Side-chain swaps in a minibinder against YuxK

The starting design was a 69-residue minibinder that laid its second and third helices against a mostly helical face of YuxK, a putative DCC family thiol-disulfide oxidoreductase from Roseobacteraceae. All structures and binding outcomes here were computed rather than measured.

Target sequence: MTDKTEVLYNGDCPICSREVNQYARISAKQALPISYDDLADADRLADWGITQQDAAKRLHVRKSGVITSGIPAFILLWREIPQMRWLARLANLPVIHGAACALYDYVLAPLLYRLHVARQNRRAKDNI

Starting binder: NPAIERAKERVRALAELYGPDDPEVQSAARDYLRFFDEVDEVLAPEGNEADSELVAAVVLGFFFFMLNQ

Predicted structure:
């Protein structure tokens, strides 16, 4: 029926989780056709066919069999949530889109991955 | 890392302003403070102050936006 939108996010990232949980609450309240998968769920991650590294770096969105990541993925998600459509429009302005993509892809995504690795290392240390 | 410390101070100030007794606001503030602590641990050894300022501005702006929902 309505094309389902799927979101893959990092549940171990405190900021990422809080953001996605807000979207999930809105989606459930309005019965939006959006599902949210945590990269920590190995079966769900395997179904996406992307590496844990890429999933930890960037938000991924799948719709109609097409996977999008980064700022373009956020824009797709925001279009699906009525309260957030204005943000999708703003992010699509050429200057803003270019700046946001550069900031996200070259600063935020590498940092988010480094934080993910740091959390994994801390857990390994705690198990010794 | 002065950019991260300034951002943490802003998170605390906003949390006090918006809901010092609101568990949801305080929980969000704790998450953002924890995130900034992690960022500081990763970026401080490298001395990446420009990257720290950019990250701090973005994340703090996002926190402020979330509080005004």

Along binder helix 2, D31, E38, E41 and E46 formed salt bridges with target R18, R119, R122 and R114, respectively. Binder Y32, F35, V39, V42 and L43 covered a nonpolar strip made of target I15, L111, L112 and L115. Helix 3 rested against target L103 and L111, and its far end reached target R18, E19, Q22, M84 and W86.

Variant 1. Bearing the Y32Q and M66A swaps, the binder was predicted to bind less strongly than the starting design. Binder Y32 had rested on target I15, and binder M66 on target R18 and Q22. The variant could not be placed reliably. Both swaps removed nonpolar surface, a plausible cost, but their effects could not be separated.

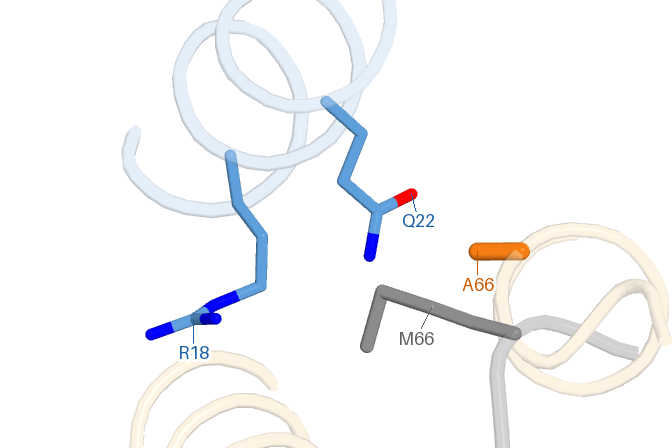
Binder M66A beside target R18 and Q22, with the old side chain gray, the new one orange and target residues blue. Dashes in these pictures mark polar contacts in a single prediction; some don't hold up in repeat predictions, and the text doesn't count them.

Variant 2. The swap was F62P, and the modelled hold on the target was about as tight as before. Binder F62 had leaned on target E19, whereas proline made no lasting contact, and binder M66 lost its contact with target R18. Since proline also tends to disturb helices, this tolerance suggested that the phenyl ring had contributed little beside the acidic glutamate. The swap was not kept.

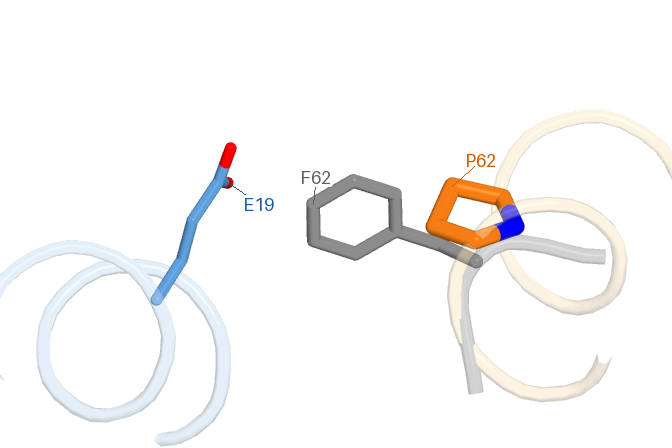
Binder F62P next to target E19.

Variant 3. Predicted engagement of the target by the V42D, V55L variant waned sharply. Binder V42 had nestled against target R114 and L115, with a backbone hydrogen bond to R114, while binder V55 met target L111. No dependable bound arrangement emerged. A charge beside target L115 or crowding at L111 could have been responsible.

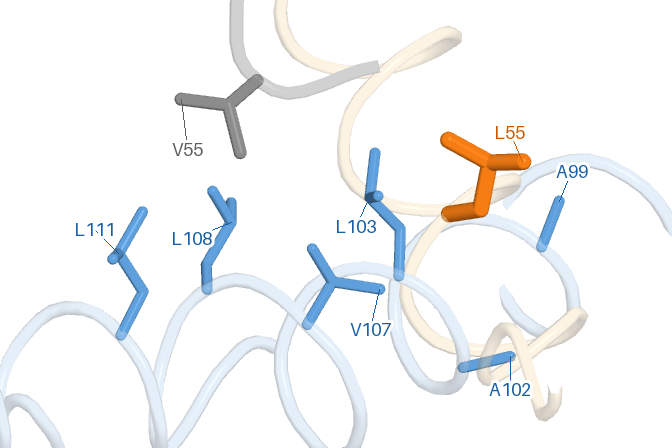
Binder V55L, overlaid on the earlier pose, near target L103, V107, L108 and L111.

Variant 4. With M66N, the binder was expected to bind with roughly unchanged strength. Methionine had lain against target R18 and Q22; asparagine instead formed a hydrogen bond to target E19. The polar contact may have offset the lost packing. The starting design remained the best design so far.

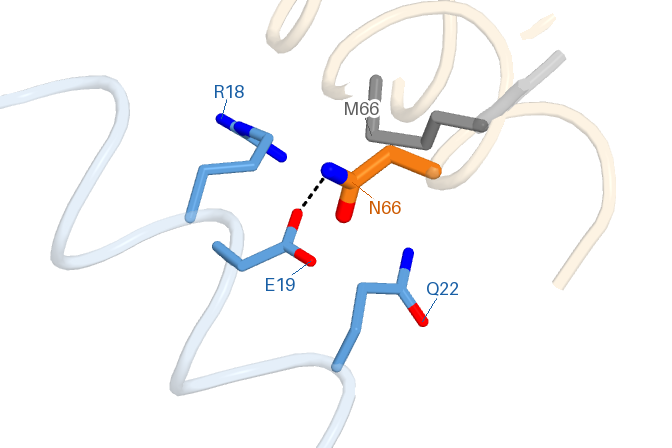
Binder M66N among target R18, E19 and Q22.

Variant 5. The swaps were L43F and L54Y, and the computed hold was far looser. The two binder leucines had met target L111 and L103, respectively, and the aromatic replacements left the binder's position uncertain. One or both rings may have been too bulky for these leucine-to-leucine contacts.

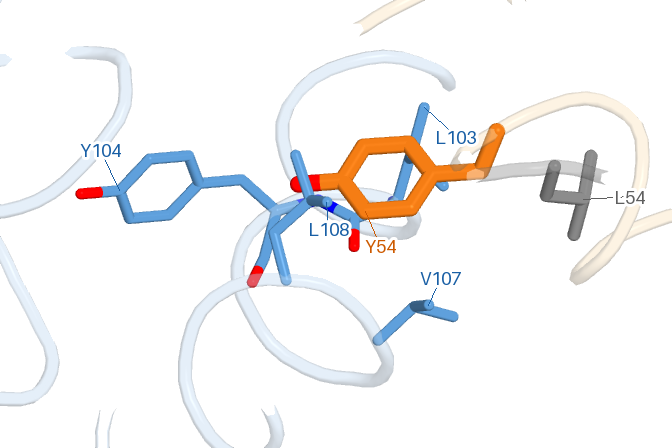
Binder L54Y, superimposed on the earlier pose, with target L103, Y104, V107 and L108.

Variant 6. Modelled engagement by the D31E, V58A variant fell steeply. Binder D31 had touched target P14 and paired with target R18, while binder V58 sat on target L103. The new contacts could not be established. Glutamate kept the charge but added length, and alanine offered less nonpolar surface, so either might have spoiled the fit.

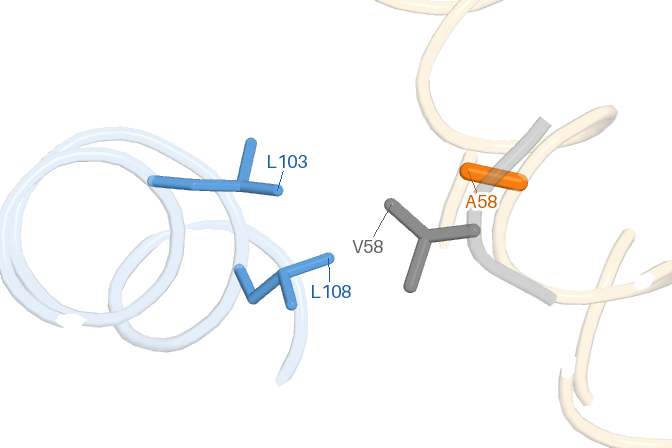
Binder V58A, placed on the earlier pose, facing target L103 and L108.

Variant 7. Carrying F35R, the binder was predicted to bind far less strongly. Binder F35 had spanned target I15, L112 and L115, and with arginine there was no trustworthy model of the complex. This single swap pointed to a nonpolar anchor site, where burying a positive charge would probably be costly.

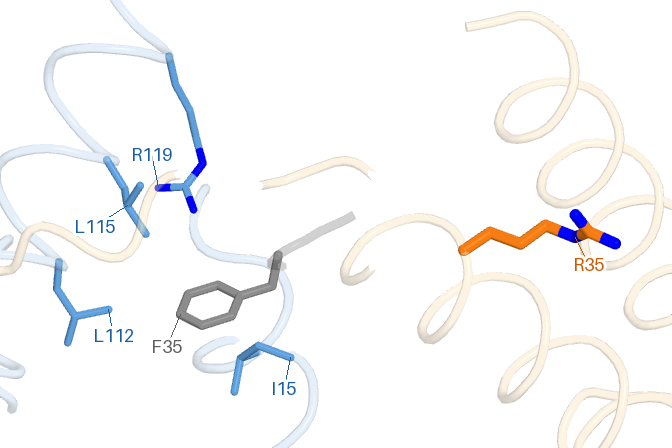
Binder F35R, overlaid on the earlier pose, amid target I15, L112, L115 and R119.

Variant 8. The swap was D31W, and the predicted hold became much looser. Aspartate had fitted against target P14 while forming a salt bridge with target R18; the tryptophan variant had no well-defined placement. The charge was gone, but the large ring may simply have lacked room beside the target's proline.

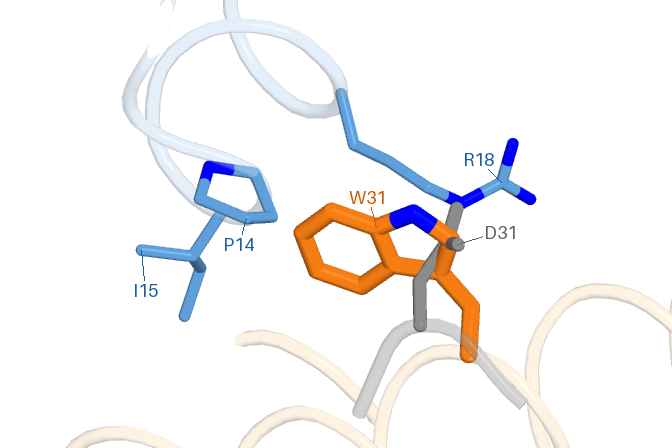
Binder D31W beside target P14, I15 and R18.

Variant 9. Computed engagement by the E38K variant dropped greatly. Binder E38 had lain along target R119 and formed a salt bridge with it, and no reliable complex was obtained with lysine. Reversing the charge likely turned attraction into repulsion on this arginine-rich stretch of the target.

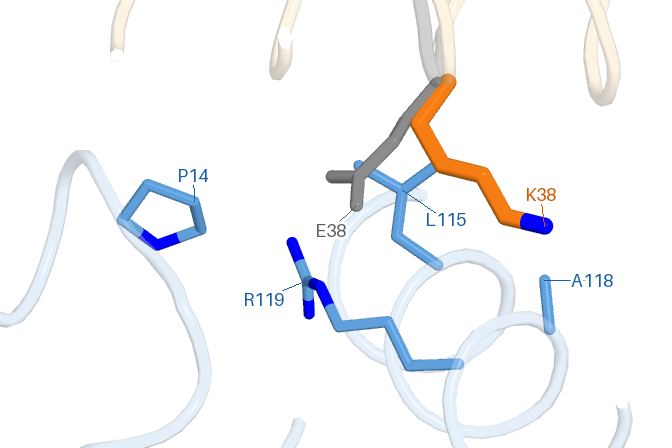
Binder E38K, set on the earlier pose, near target P14, L115, A118 and R119.

Variant 10. Bearing V39L and V42E, the binder was expected to bind much more weakly. Binder V39 had contacted target L111, and binder V42 had contacted target R114 and L115. The variant's binding geometry was unresolved. As in variant 3, an acid at binder position 42 accompanied a large loss, hinting at a nonpolar preference, though a second swap clouded each case.

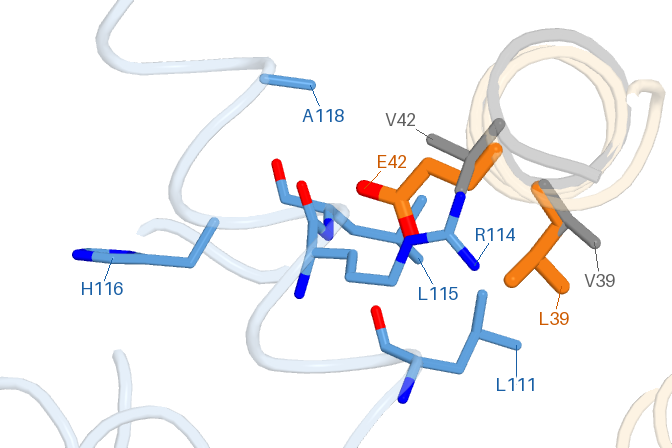
Binder V42E and V39L, overlaid on the earlier pose, by target L111, R114 and L115.

Variant 11. The swaps were S27D and L43D, and the modelled hold was looser. Binder S27 had hydrogen-bonded to target R18, and binder L43 had covered target L111. Neither aspartate could be located with confidence. An acid facing a leucine seemed a poorer match than one facing an arginine, but neither swap was tested alone.

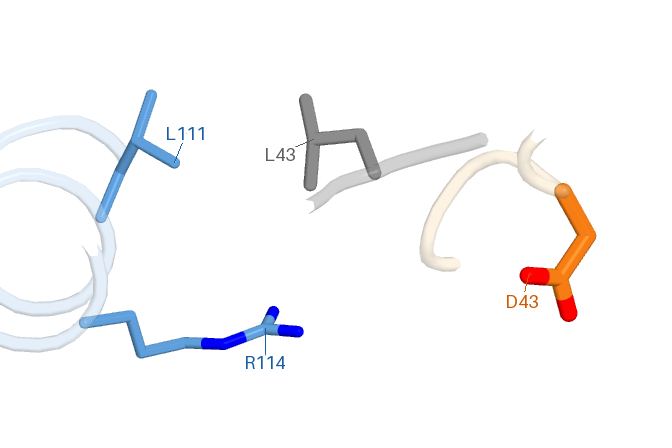
Binder L43D, superimposed on the earlier pose, with target L111 and R114.

Variant 12. Predicted engagement by the D31Y, Y32I variant waned markedly. Binder D31 had met target P14 and R18, and binder Y32 had met target I15; no convincing arrangement replaced those contacts. The result echoed the suspected crowding by D31W, although losing the ring at binder position 32 could also have mattered.

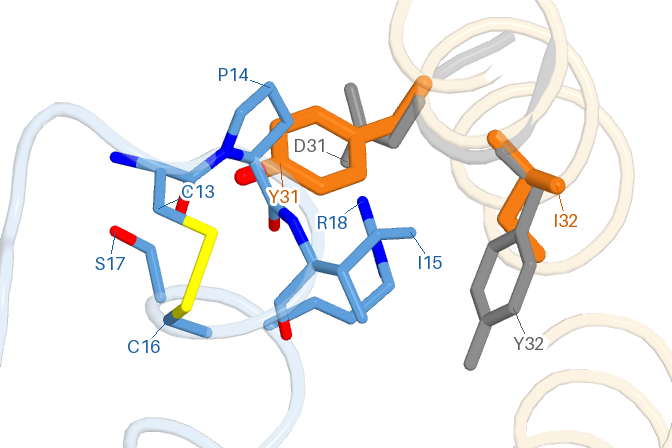
Binder D31Y and Y32I, placed on the earlier pose, along target C13 through R18.

Variant 13. With A28M and D51L, the binder was predicted to bind far more strongly. Binder M28 lay against target R18, as alanine had, but offered a longer side chain. Binder L51 just grazed target V107, where aspartate had made no lasting contact, and binder M66 gained contact with target E19. Fuller packing along the arginine or removal of a charge near a nonpolar patch may have helped. Both swaps were carried forward in the best design so far.

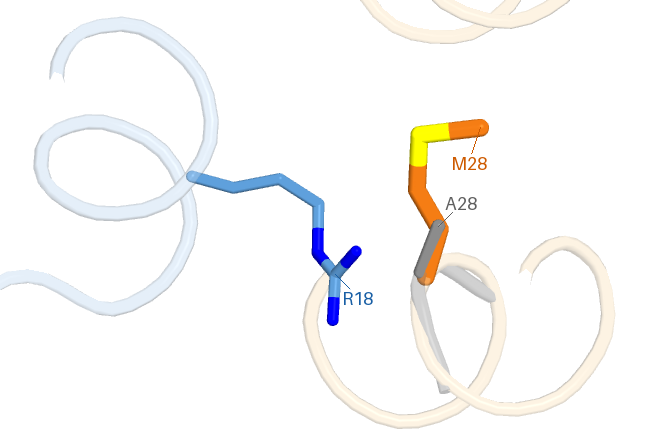
Binder A28M against target R18.

Variant 14. The swap was F62H, and the computed hold was far tighter than that of variant 13. Histidine preserved the packing against target E19 and added a hydrogen bond to it, while binder F65 lost contact with target W86. A ring able to donate a hydrogen bond probably suited the carboxylate better than phenylalanine or proline had. This became the best design so far.

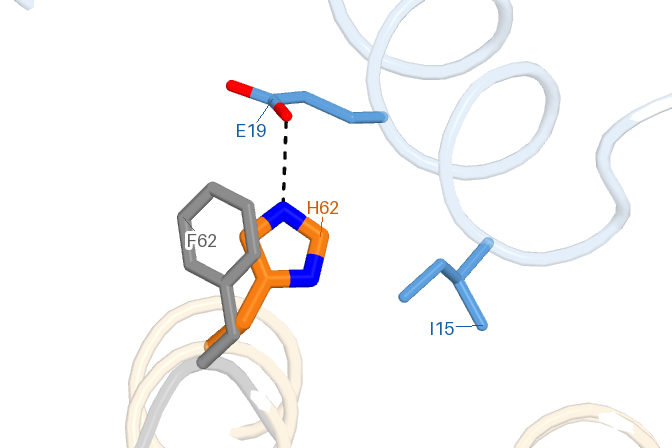
Binder F62H near target I15 and E19.

Variant 15. Modelled engagement by the Y32F, E38D variant fell far below that of variant 14. Binder F32 still met target I15. Binder D38 kept the salt bridges that E38 now made with target R119 and R122, but no longer packed along R119. Binder F35 and F65 gained contacts with target C13 and W86, respectively. The shorter acid, the missing tyrosine hydroxyl or both may have outweighed those gains.

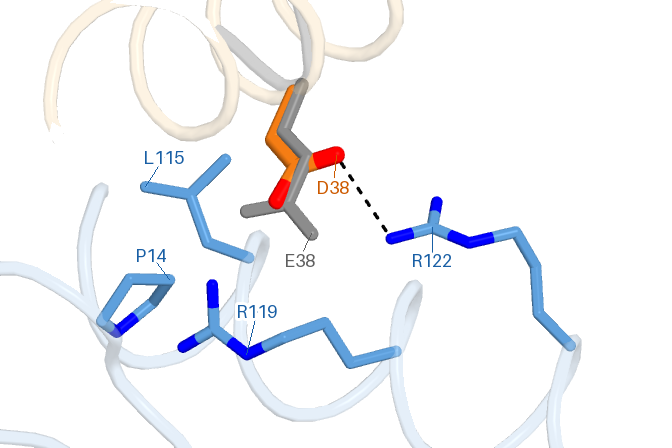
Binder E38D with target P14, L115, R119 and R122.

Variant 16. Carrying Y32F and L51V, the binder was expected to bind less strongly than the best design so far. Binder F32 again stayed on target I15, V51 lost leucine's light touch on target V107, and binder V39 picked up target L111. These small shifts did not clearly explain the decline. Y32F was shared with variant 15, which made it a suspect without isolating it.

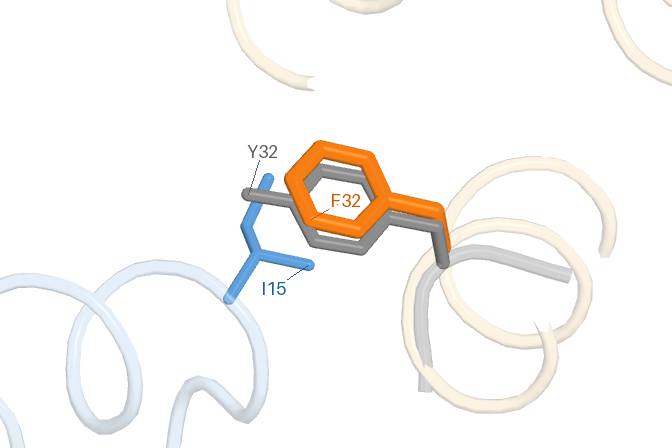
Binder Y32F beside target I15.

Variant 17. The swap was E24G, and the predicted hold was neither appreciably tighter nor looser. Binder E24 had formed a salt bridge with target R18, which glycine only brushed, while binder D31 gained packing against that arginine. With several binder residues already around target R18, this bridge appeared dispensable. The swap was not adopted.

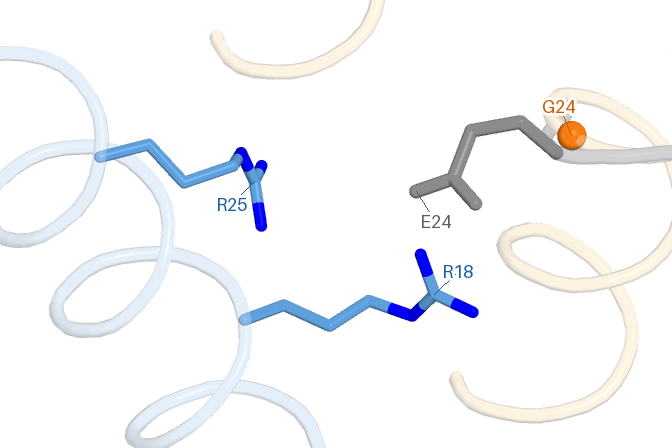
Binder E24G near target R18 and R25.

Variant 18. Computed engagement by the D31S variant persisted about unchanged. Serine gave up aspartate's contact with target P14 and its salt bridge to target R18, but hydrogen-bonded to R18 and rested against it. Binder S27 added a backbone hydrogen bond to the same arginine. Set beside D31W, this suggested that small size mattered more than charge here. The swap was not carried forward.

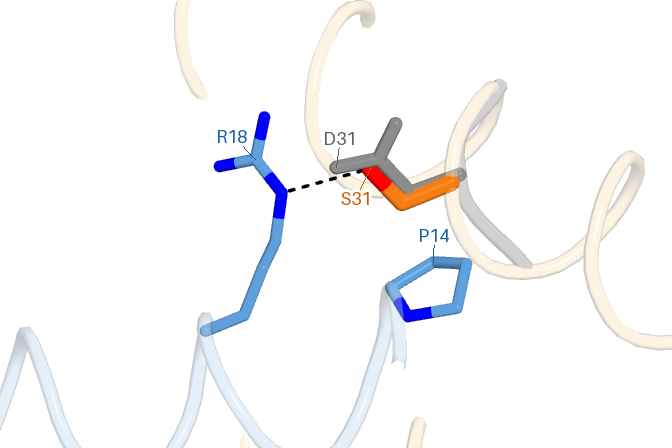
Binder D31S beside target P14 and R18.

The best design overall was variant 14, which carried A28M, D51L and F62H. It was predicted to bind far more strongly than the starting design, with a confidently modelled interface.

Final binder: NPAIERAKERVRALAELYGPDDPEVQSMARDYLRFFDEVDEVLAPEGNEALSELVAAVVLGHFFFMLNQ

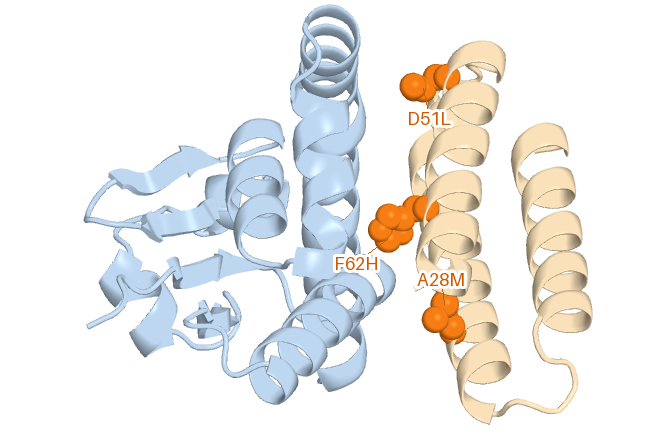
The final complex, with the target pale blue, the binder pale orange and the side chains changed by A28M, D51L and F62H as orange spheres.

Overall, the predictions favored a nonpolar core bordered by polar partners for the target's charges. On binder helix 2, that meant phenylalanine at 35 against target I15 and L115, glutamate at 38 for target R119 and R122, and a small polar residue at 31 beside target R18. On helix 3, they favored a hydrogen-bonding histidine at 62 facing target E19. Binder M28 and L51 were favored as a pair. Paired swaps gave less direct support for keeping binder Y32 and the aliphatic V39, V42, L43, L54, V55 and V58, whereas binder positions 24 and 66 each tolerated a change. The predictions disfavored positive charge at binder 35 or 38 and bulk at 31 and, less certainly, acids at 42 or 43 and larger side chains against the target's leucine-rich strip.